# Minibinder mutations against a DUF7147 protein

The target is a DUF7147 domain-containing protein from Bacillaceae.

Target sequence: MIYKIVPLGEGYTDVHELLEIARTNQHRLRHFVILKAPGEHETAAYSLLLILASAEKSRFQPLYLCREGIPSVDSKRYTSFVRAAEESGFTPLELEVKHSTTFYSQHQYQAYLLSILKLQRLLERDQSIWS

Starting binder sequence: SREEASRRLARLEAAFYDAADEAKSSEEIREMMRELLEEFKEIRREYRDLDRSEFERLAKDFEAVFQAVYREKLADFLRR

Predicted complex (target, then binder):
């Protein structure tokens, strides 16, 4: 199984796109993940990650990412994600991660995220990020 | 060969996860990760003739994996 992180669009529509994907793919839902990174001056920056099973006959398992920039657990983007997870029968998992700015590239950041998810046993470890 | 280098790096990645799962102290995780980092350096030297841009990308991805595994696991032990 090959994992692919799919960053969603910018601005106010990224969480809407994420929740539409979850709504239209209920049978493929696996995990709702909240990524908490330390922000500048100790403020948290949250990202939202939706993990789906692969589509039938696909060897790819998509991970949909709303990028960093969610400032608090009180924000509408955060609470909408939590509500959608609970309505689908999931409890969101919160993970502490490094901020994307600590990495030289999007590719390196994505490799880091995949490694964290494997460390937490949310992804299978039978496929290397090096392949 | 590129394929052999990829297989060795894949085994090294798996070893990082196993070490993190099995380590019982901050000292143990430091030692295990230091040994794995030395193995990465050997792989890097042995396969330096690969496509330079691709190998540099793999080396940077390895550093990201190392930071994920080592720093997170060490922090967990120090909170005990």
């Amino acid at each position: 199984m090959i994992y692919k992180i799919v960053p969603l669009g910018e601005g106010y529509t990224d969480v809407h796109e994420l929740l539409e994907i979850a709504r239209t793919n209920q049978h493929r839902l696996r995990h709702f993940v909240i990524l908490k990174a330390p922000g500048e001056h100790e403020t948290a920056a949250y990202s939202l990650l939706l993990i789906l099973a692969s589509a039938e006959k696909s060897r790819f398992q998509p991970l949909y990412l709303c990028r960093e920039g969610i400032p608090s657990v009180d924000s509408k983007r955060y609470t909408s994600f939590v509500r959608a997870a609970e309505e689908s029968g999931f409890t969101p998992l919160e993970l502490e991660v490094k901020h994307s700015t600590t990495f030289y590239s999007q590719h390196q950041y994505q490799a880091y995220l995949l490694s964290i998810l494997k460390l937490q046993r949310l992804l299978e470890r039978d496929q290397s990020i090096w392949s | 060969s590129r394929e052999e280098a990829s297989r060795r790096l894949a085994r090294l990645e798996a070893a990082f996860y196993d070490a993190a799962d099995e380590a019982k102290s901050s000292e143990e995780i430091r030692e295990m990760m230091r040994e794995l980092l030395e193995e990465f350096k050997e792989i890097r030297r042995e396969y330096r003739d690969l496509d330079r841009s691709e190998f540099e990308r793999l080396a940077k991805d390895f550093e990201a994996v190392f930071q994920a595994v080592y720093r997170e696991k060490l922090a967990d032990f120090l909170r005990r």

Every structure and every effect on binding described here comes from computation, not experiment.

Variant 1. Flag on binder Phe62 to Lys: a large predicted affinity loss against the starting template. Phe62, in helix 3, rests against target Trp130, whereas the lysine variant cannot be placed reliably. A charged, flexible side chain is probably a poor substitute for a ring beside that indole. The template stays.

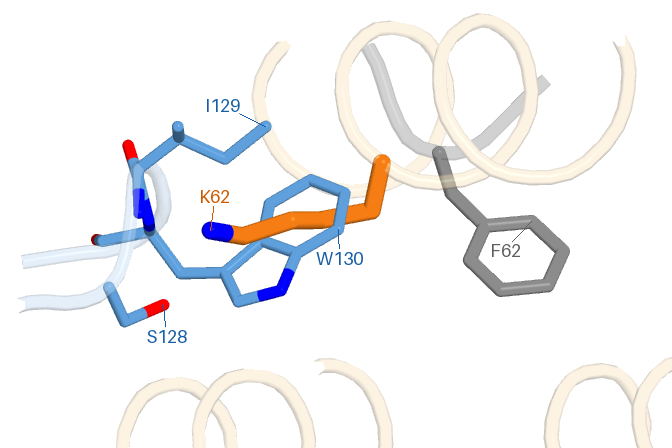
Phe62 to Lys overlaid on the template's pose, with the old side chain gray, the new one orange, and target Ser128, Ile129 and Trp130 blue. Each close-up shows one of several predicted models, with close polar atoms joined by dashes; the description keeps to bonds found in a majority of the models.

Variant 2. Mutating Glu13 to Ile, Leu58 to Val and Ala64 to Gly is predicted to weaken binding greatly. In the template, Glu13 forms a salt bridge with target Lys118 and hydrogen bonds with Ser128, Trp130 and the Ile129 backbone. Binder Leu58 meets target Trp130, and binder Ala64 meets target Phe103, Gln108 and Tyr112. No dependable complex emerges. Isoleucine cannot make glutamate's polar contacts, but any of the mutations could contribute.

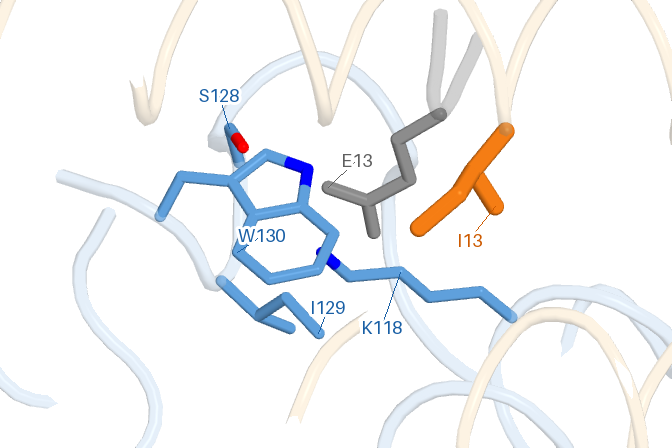
Glu13 to Ile overlaid on the template's pose, with target Lys118, Ser128, Ile129 and Trp130.

Variant 3. With Leu9 to His, Asp61 to Asn and Val65 to Met, the binder is expected to bind more weakly than the template. All the original residues touch target Trp130, and binder Asp61 also hydrogen-bonds to target His107. The new arrangement is uncertain, so disturbed packing around the tryptophan is only a possible cause.

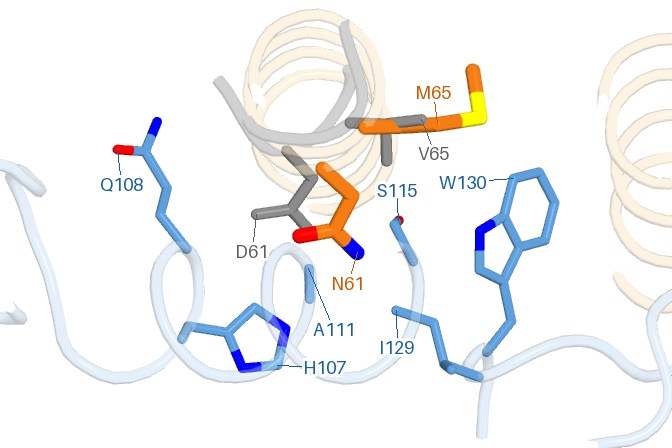
Asp61 to Asn and Val65 to Met, with target His107, Ala111, Ser115 and Trp130.

Variant 4. In models of the complex, the variant with Glu13 to Met and Phe62 to Trp binds far less favorably than the template. Its position on the target is unresolved. Methionine cannot keep the salt bridge to target Lys118, and a larger ring may crowd target Trp130; the effects are not separated.

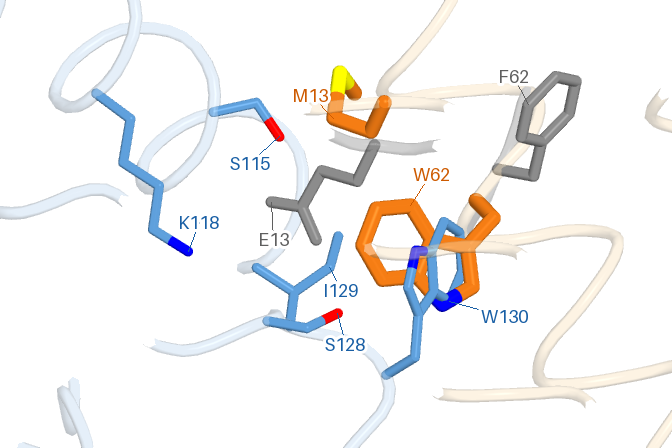
Glu13 to Met and Phe62 to Trp overlaid on the template's pose, with target Lys118, Ser128 and Trp130.

Variant 5. Change: Leu58 to Ala and Asp61 to Glu. Predicted hold on the target: looser than the template's. Alanine trims a side chain lying against target Trp130, while glutamate lengthens the one bonded to target His107. Both could spoil the fit, though the model is too uncertain to show how.

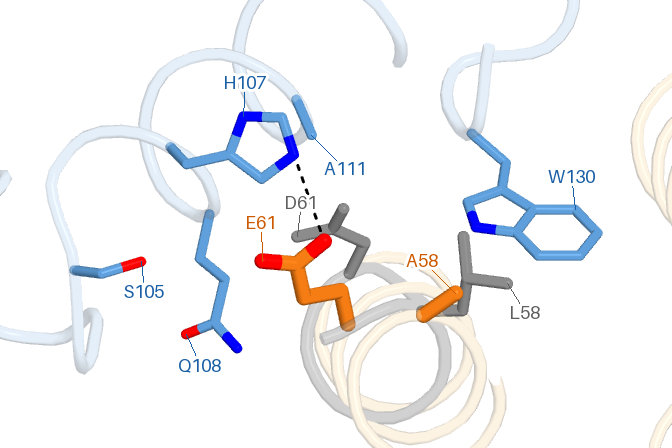
Leu58 to Ala and Asp61 to Glu, with target His107, Gln108 and Trp130.

Variant 6. Flag on Gln67 to Glu: a large predicted affinity gain. Gln67, in helix 3, only grazes target Phe103, and Glu67 has no consistent partner, so local contacts do not explain the result. Elsewhere, binder Ser6 gains a hydrogen bond to the backbone of target Trp130, binder Phe66 settles against that tryptophan, and binder Val69 reaches target Ile116. The new charge may favor a different seating of the helices. This variant becomes the template.

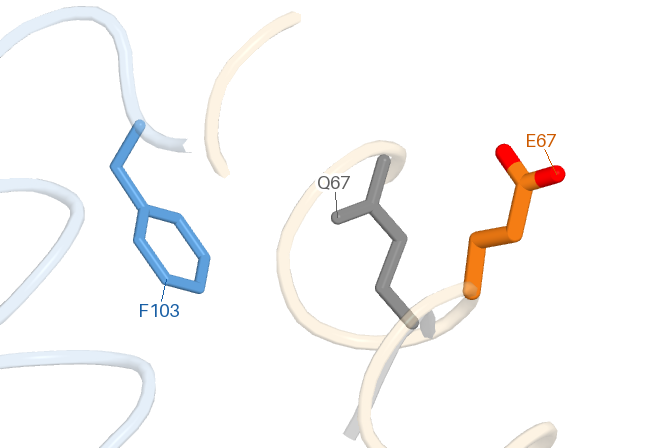
Gln67 to Glu, with target Phe103.

Variant 7. Mutating Asp61 to Asn, Ala64 to Gly and Val69 to Ile sharply weakens computed binding. In the new template, Asp61 hydrogen-bonds to target Gln108, which binder Ala64 brushes, and binder Val69 sits against target Tyr112, Ser115 and Ile116. The variant has no trustworthy placement. Lost charge, a more flexible helix and added bulk are all candidate causes.

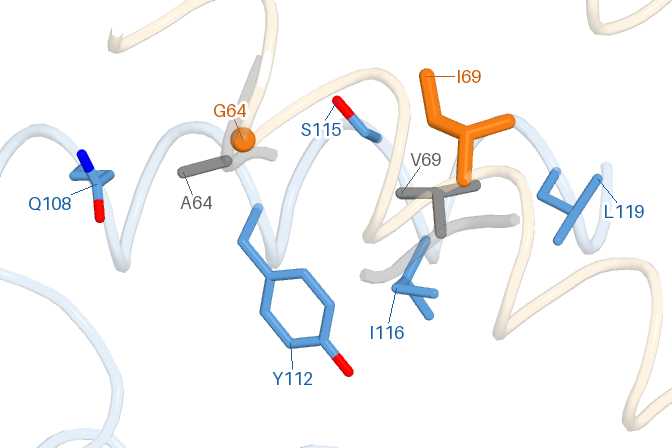
Val69 to Ile and Ala64 to Gly overlaid on the template's pose, with target Gln108, Tyr112, Ser115 and Ile116.

Variant 8. With Asp61 to Asn alone, the binder is predicted to bind much more weakly than the template. The hydrogen bond to target Gln108 gives way to faint contact with it and neighboring His107. Binder Ser6 and Tyr17 lose their bonds to the target backbone, although binder Glu13 gains one. Since the side chains are similar in size, the carboxylate itself seems to matter, perhaps as the stronger hydrogen-bond acceptor.

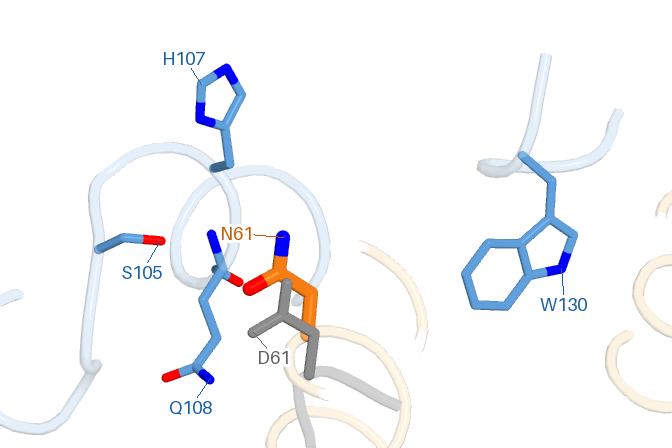
Asp61 to Asn, with target His107, Gln108 and Trp130.

Variant 9. In the modelled complex, the Ser6 to Val variant binds far less favorably than the template. Ser6, in helix 1, hydrogen-bonds to the backbone of target Trp130; valine has no hydroxyl and merely skims target Ser128 and Trp130. Binder Phe66 also loses its packing. The serine probably helps pin this target loop in place.

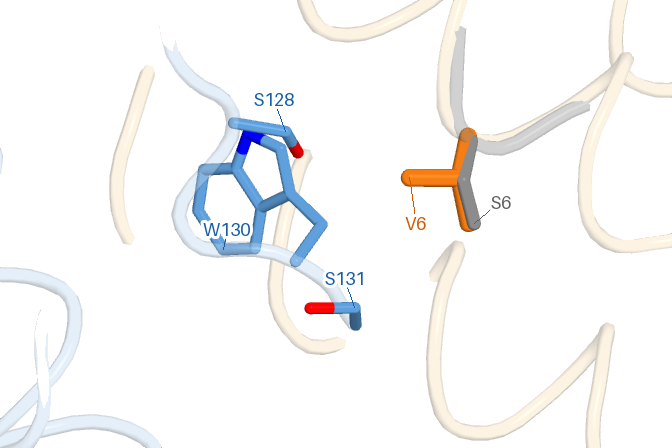
Ser6 to Val, the template overlaid on the variant's pose, with target Ser128, Trp130 and Ser131.

Variant 10. Change: Ala68 to Gly. Computed hold on the target: much looser. Ala68 nestles against target Lys98, Phe103 and Tyr112, while glycine keeps only a light touch on the tyrosine. The bond from binder Asp61 to target Gln108 also goes, and binder Arg71 ends up near the like charge of target Lys98. Removing the methyl group likely costs both packing and helix stability.

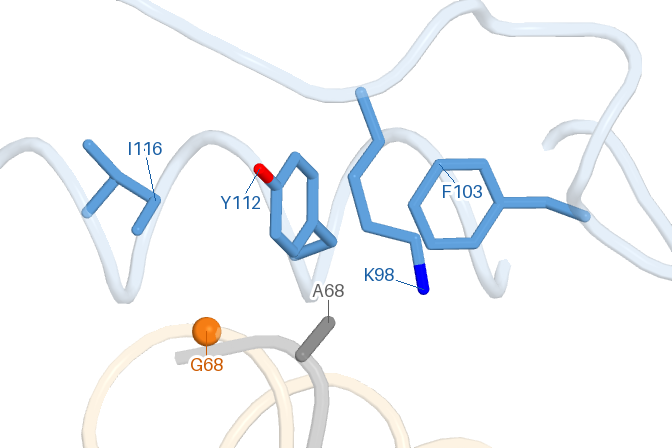
Ala68 to Gly, with target Lys98, Phe103, Tyr112 and Ile116.

Variant 11. Flag on Ala10 to Glu, Ala64 to Gly and Phe66 to Tyr: a large predicted affinity loss. Glu10 makes fuller contact with target Ser128 than alanine does, Tyr66 adds a hydrogen bond to target Trp130, and position 64 remains marginal at target Gln108. However, binder Ser6 and Asp61 lose their hydrogen bonds, which may outweigh the additions.

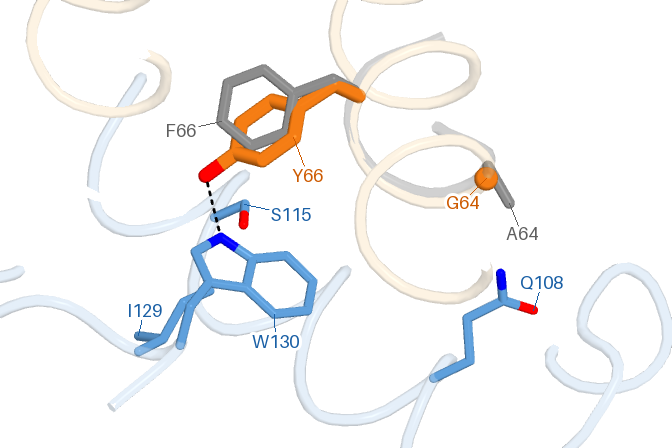
Phe66 to Tyr and Ala64 to Gly, with target Gln108, Ser115, Ile129 and Trp130.

Variant 12. Mutating Leu9 to Lys, Val65 to Ile and Asp76 to Glu is expected to weaken binding greatly. Binder Leu9 and Asp76 are peripheral in the template, whereas Val65 is tucked against target Ala111, Tyr112 and Trp130. Crowding there is plausible, but without a reliable complex the cause remains open.

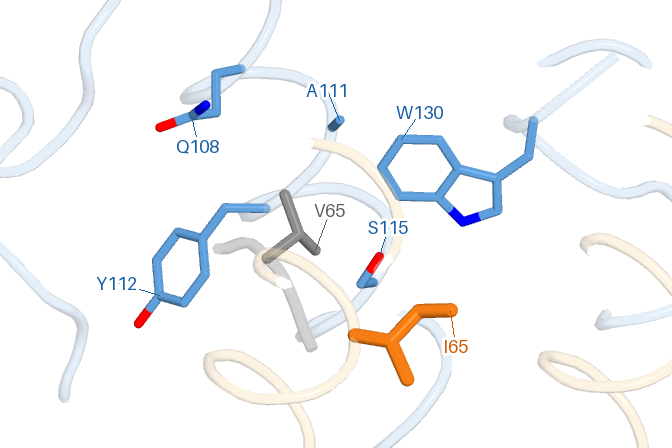
Val65 to Ile overlaid on the template's pose, with target Ala111, Tyr112 and Trp130.

Variant 13. With Ala10 to Gly, Glu72 to Asp and Asp76 to Met, the binder is predicted to bind more strongly than the template. Glu72 simply leans on target Ile116; Asp72 keeps that contact, forms a salt bridge with target Lys98 and hydrogen-bonds to target Tyr112. Binder positions 10 and 76 remain marginal. Binder Val65 picks up target Gln108, while binder Val69 leaves target Ile116. The shorter acid may position its charge better, though it is not tested alone. All three mutations enter the template.

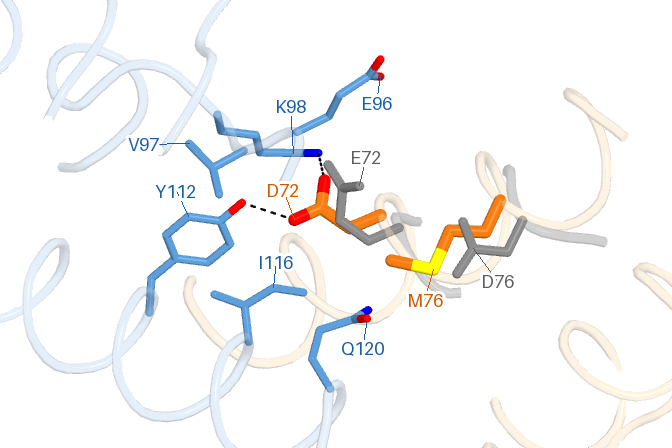
Glu72 to Asp and Asp76 to Met, with target Lys98, Tyr112, Ile116 and Gln120.

Variant 14. In models of the complex, the variant with Ser1 to Gly and Arg57 to Gln binds more favorably than the template. Position 1 has no lasting target contact either way. Neither does Arg57 in this template, but Gln57 brushes target Tyr104, and binder Met76 now rests on target Gln120. These modest shifts do not clearly explain the gain. Both mutations are carried forward.

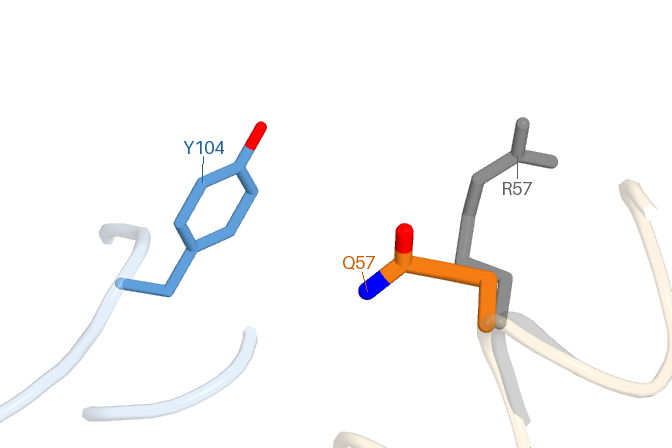
Arg57 to Gln, with target Tyr104.

Variant 15. Change: Ala14 to Met, Arg52 to Asn and Ala68 to Gly. Predicted hold on the target: much looser, with no well-defined binding position. Of the original residues, only Ala68 steadily touches the target, at Lys98, Phe103 and Tyr112. Variant 10 suggests that the glycine could suffice for the loss, without clearing the other mutations.

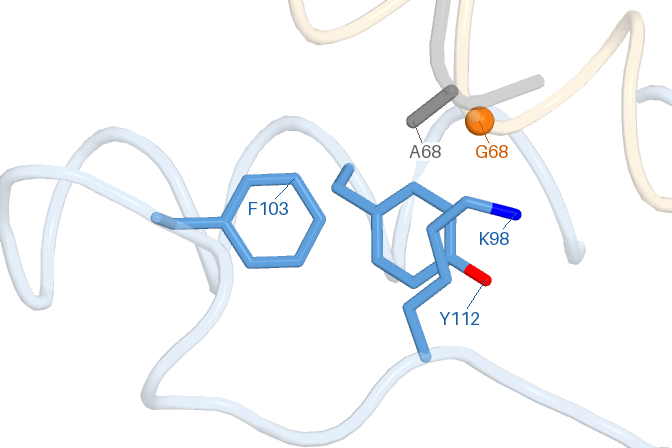
Ala68 to Gly overlaid on the template's pose, with target Lys98, Phe103 and Tyr112.

Variant 16. Flag on Gln57 to Trp: a predicted affinity loss. Tryptophan lies against target Tyr104, which glutamine only grazes, so the contacts alone do not account for the result. A bulky ring may be awkward to accommodate at this edge of the interface. The template keeps Gln57.

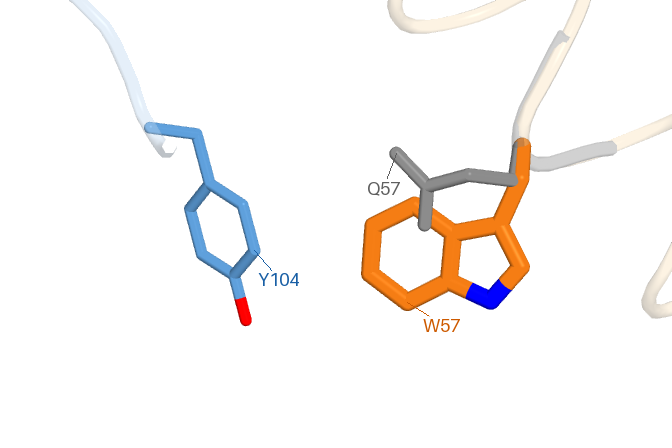
Gln57 to Trp, with target Tyr104.

The best design is variant 14, predicted to bind far better than the start. It carries Ser1 to Gly, Ala10 to Gly, Arg57 to Gln, Gln67 to Glu, Glu72 to Asp and Asp76 to Met.

Final binder sequence: GREEASRRLGRLEAAFYDAADEAKSSEEIREMMRELLEEFKEIRREYRDLDRSEFEQLAKDFEAVFEAVYRDKLAMFLRR

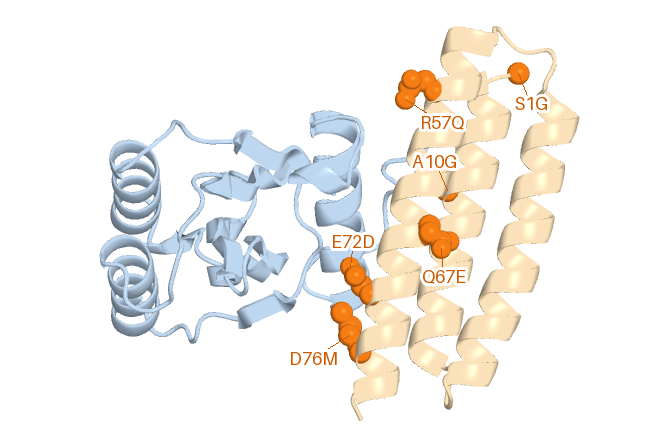
The whole final complex, with the target pale blue, the binder pale orange and side chains that differ from the start as orange spheres.

The predictions favor a binder whose helix 3 offers a closely fitted nonpolar face: Leu58, Phe62 and Val65 around target Trp130, and Ala68 and Val69 against target Tyr112. Polar side chains border that face. The models favor a small hydroxyl at binder position 6 for the backbone of target Trp130, glutamate at 13 for target Ser128, aspartate at 61 for target Gln108, and aspartate at 72 for target Lys98 and Tyr112. Glutamate at 67 is strongly favored, apparently indirectly. Binder Tyr17 lies along target Lys118, Leu119 and Arg125, binder Asp21 pairs with target Arg121 and Arg125, and binder Arg79 pairs with target Glu96, though no variant tests these positions.

Single mutations argue against valine at binder position 6, tryptophan at 57, asparagine at 61, lysine at 62 and glycine at 68. Nonpolar residues at 13, smaller ones at 58, glycine at 64 and larger ones at 65 also fare poorly, but are seen only in combinations. Overall, the predictions favor preserving the hydrogen bonds and snug packing over adding bulk for extra contact.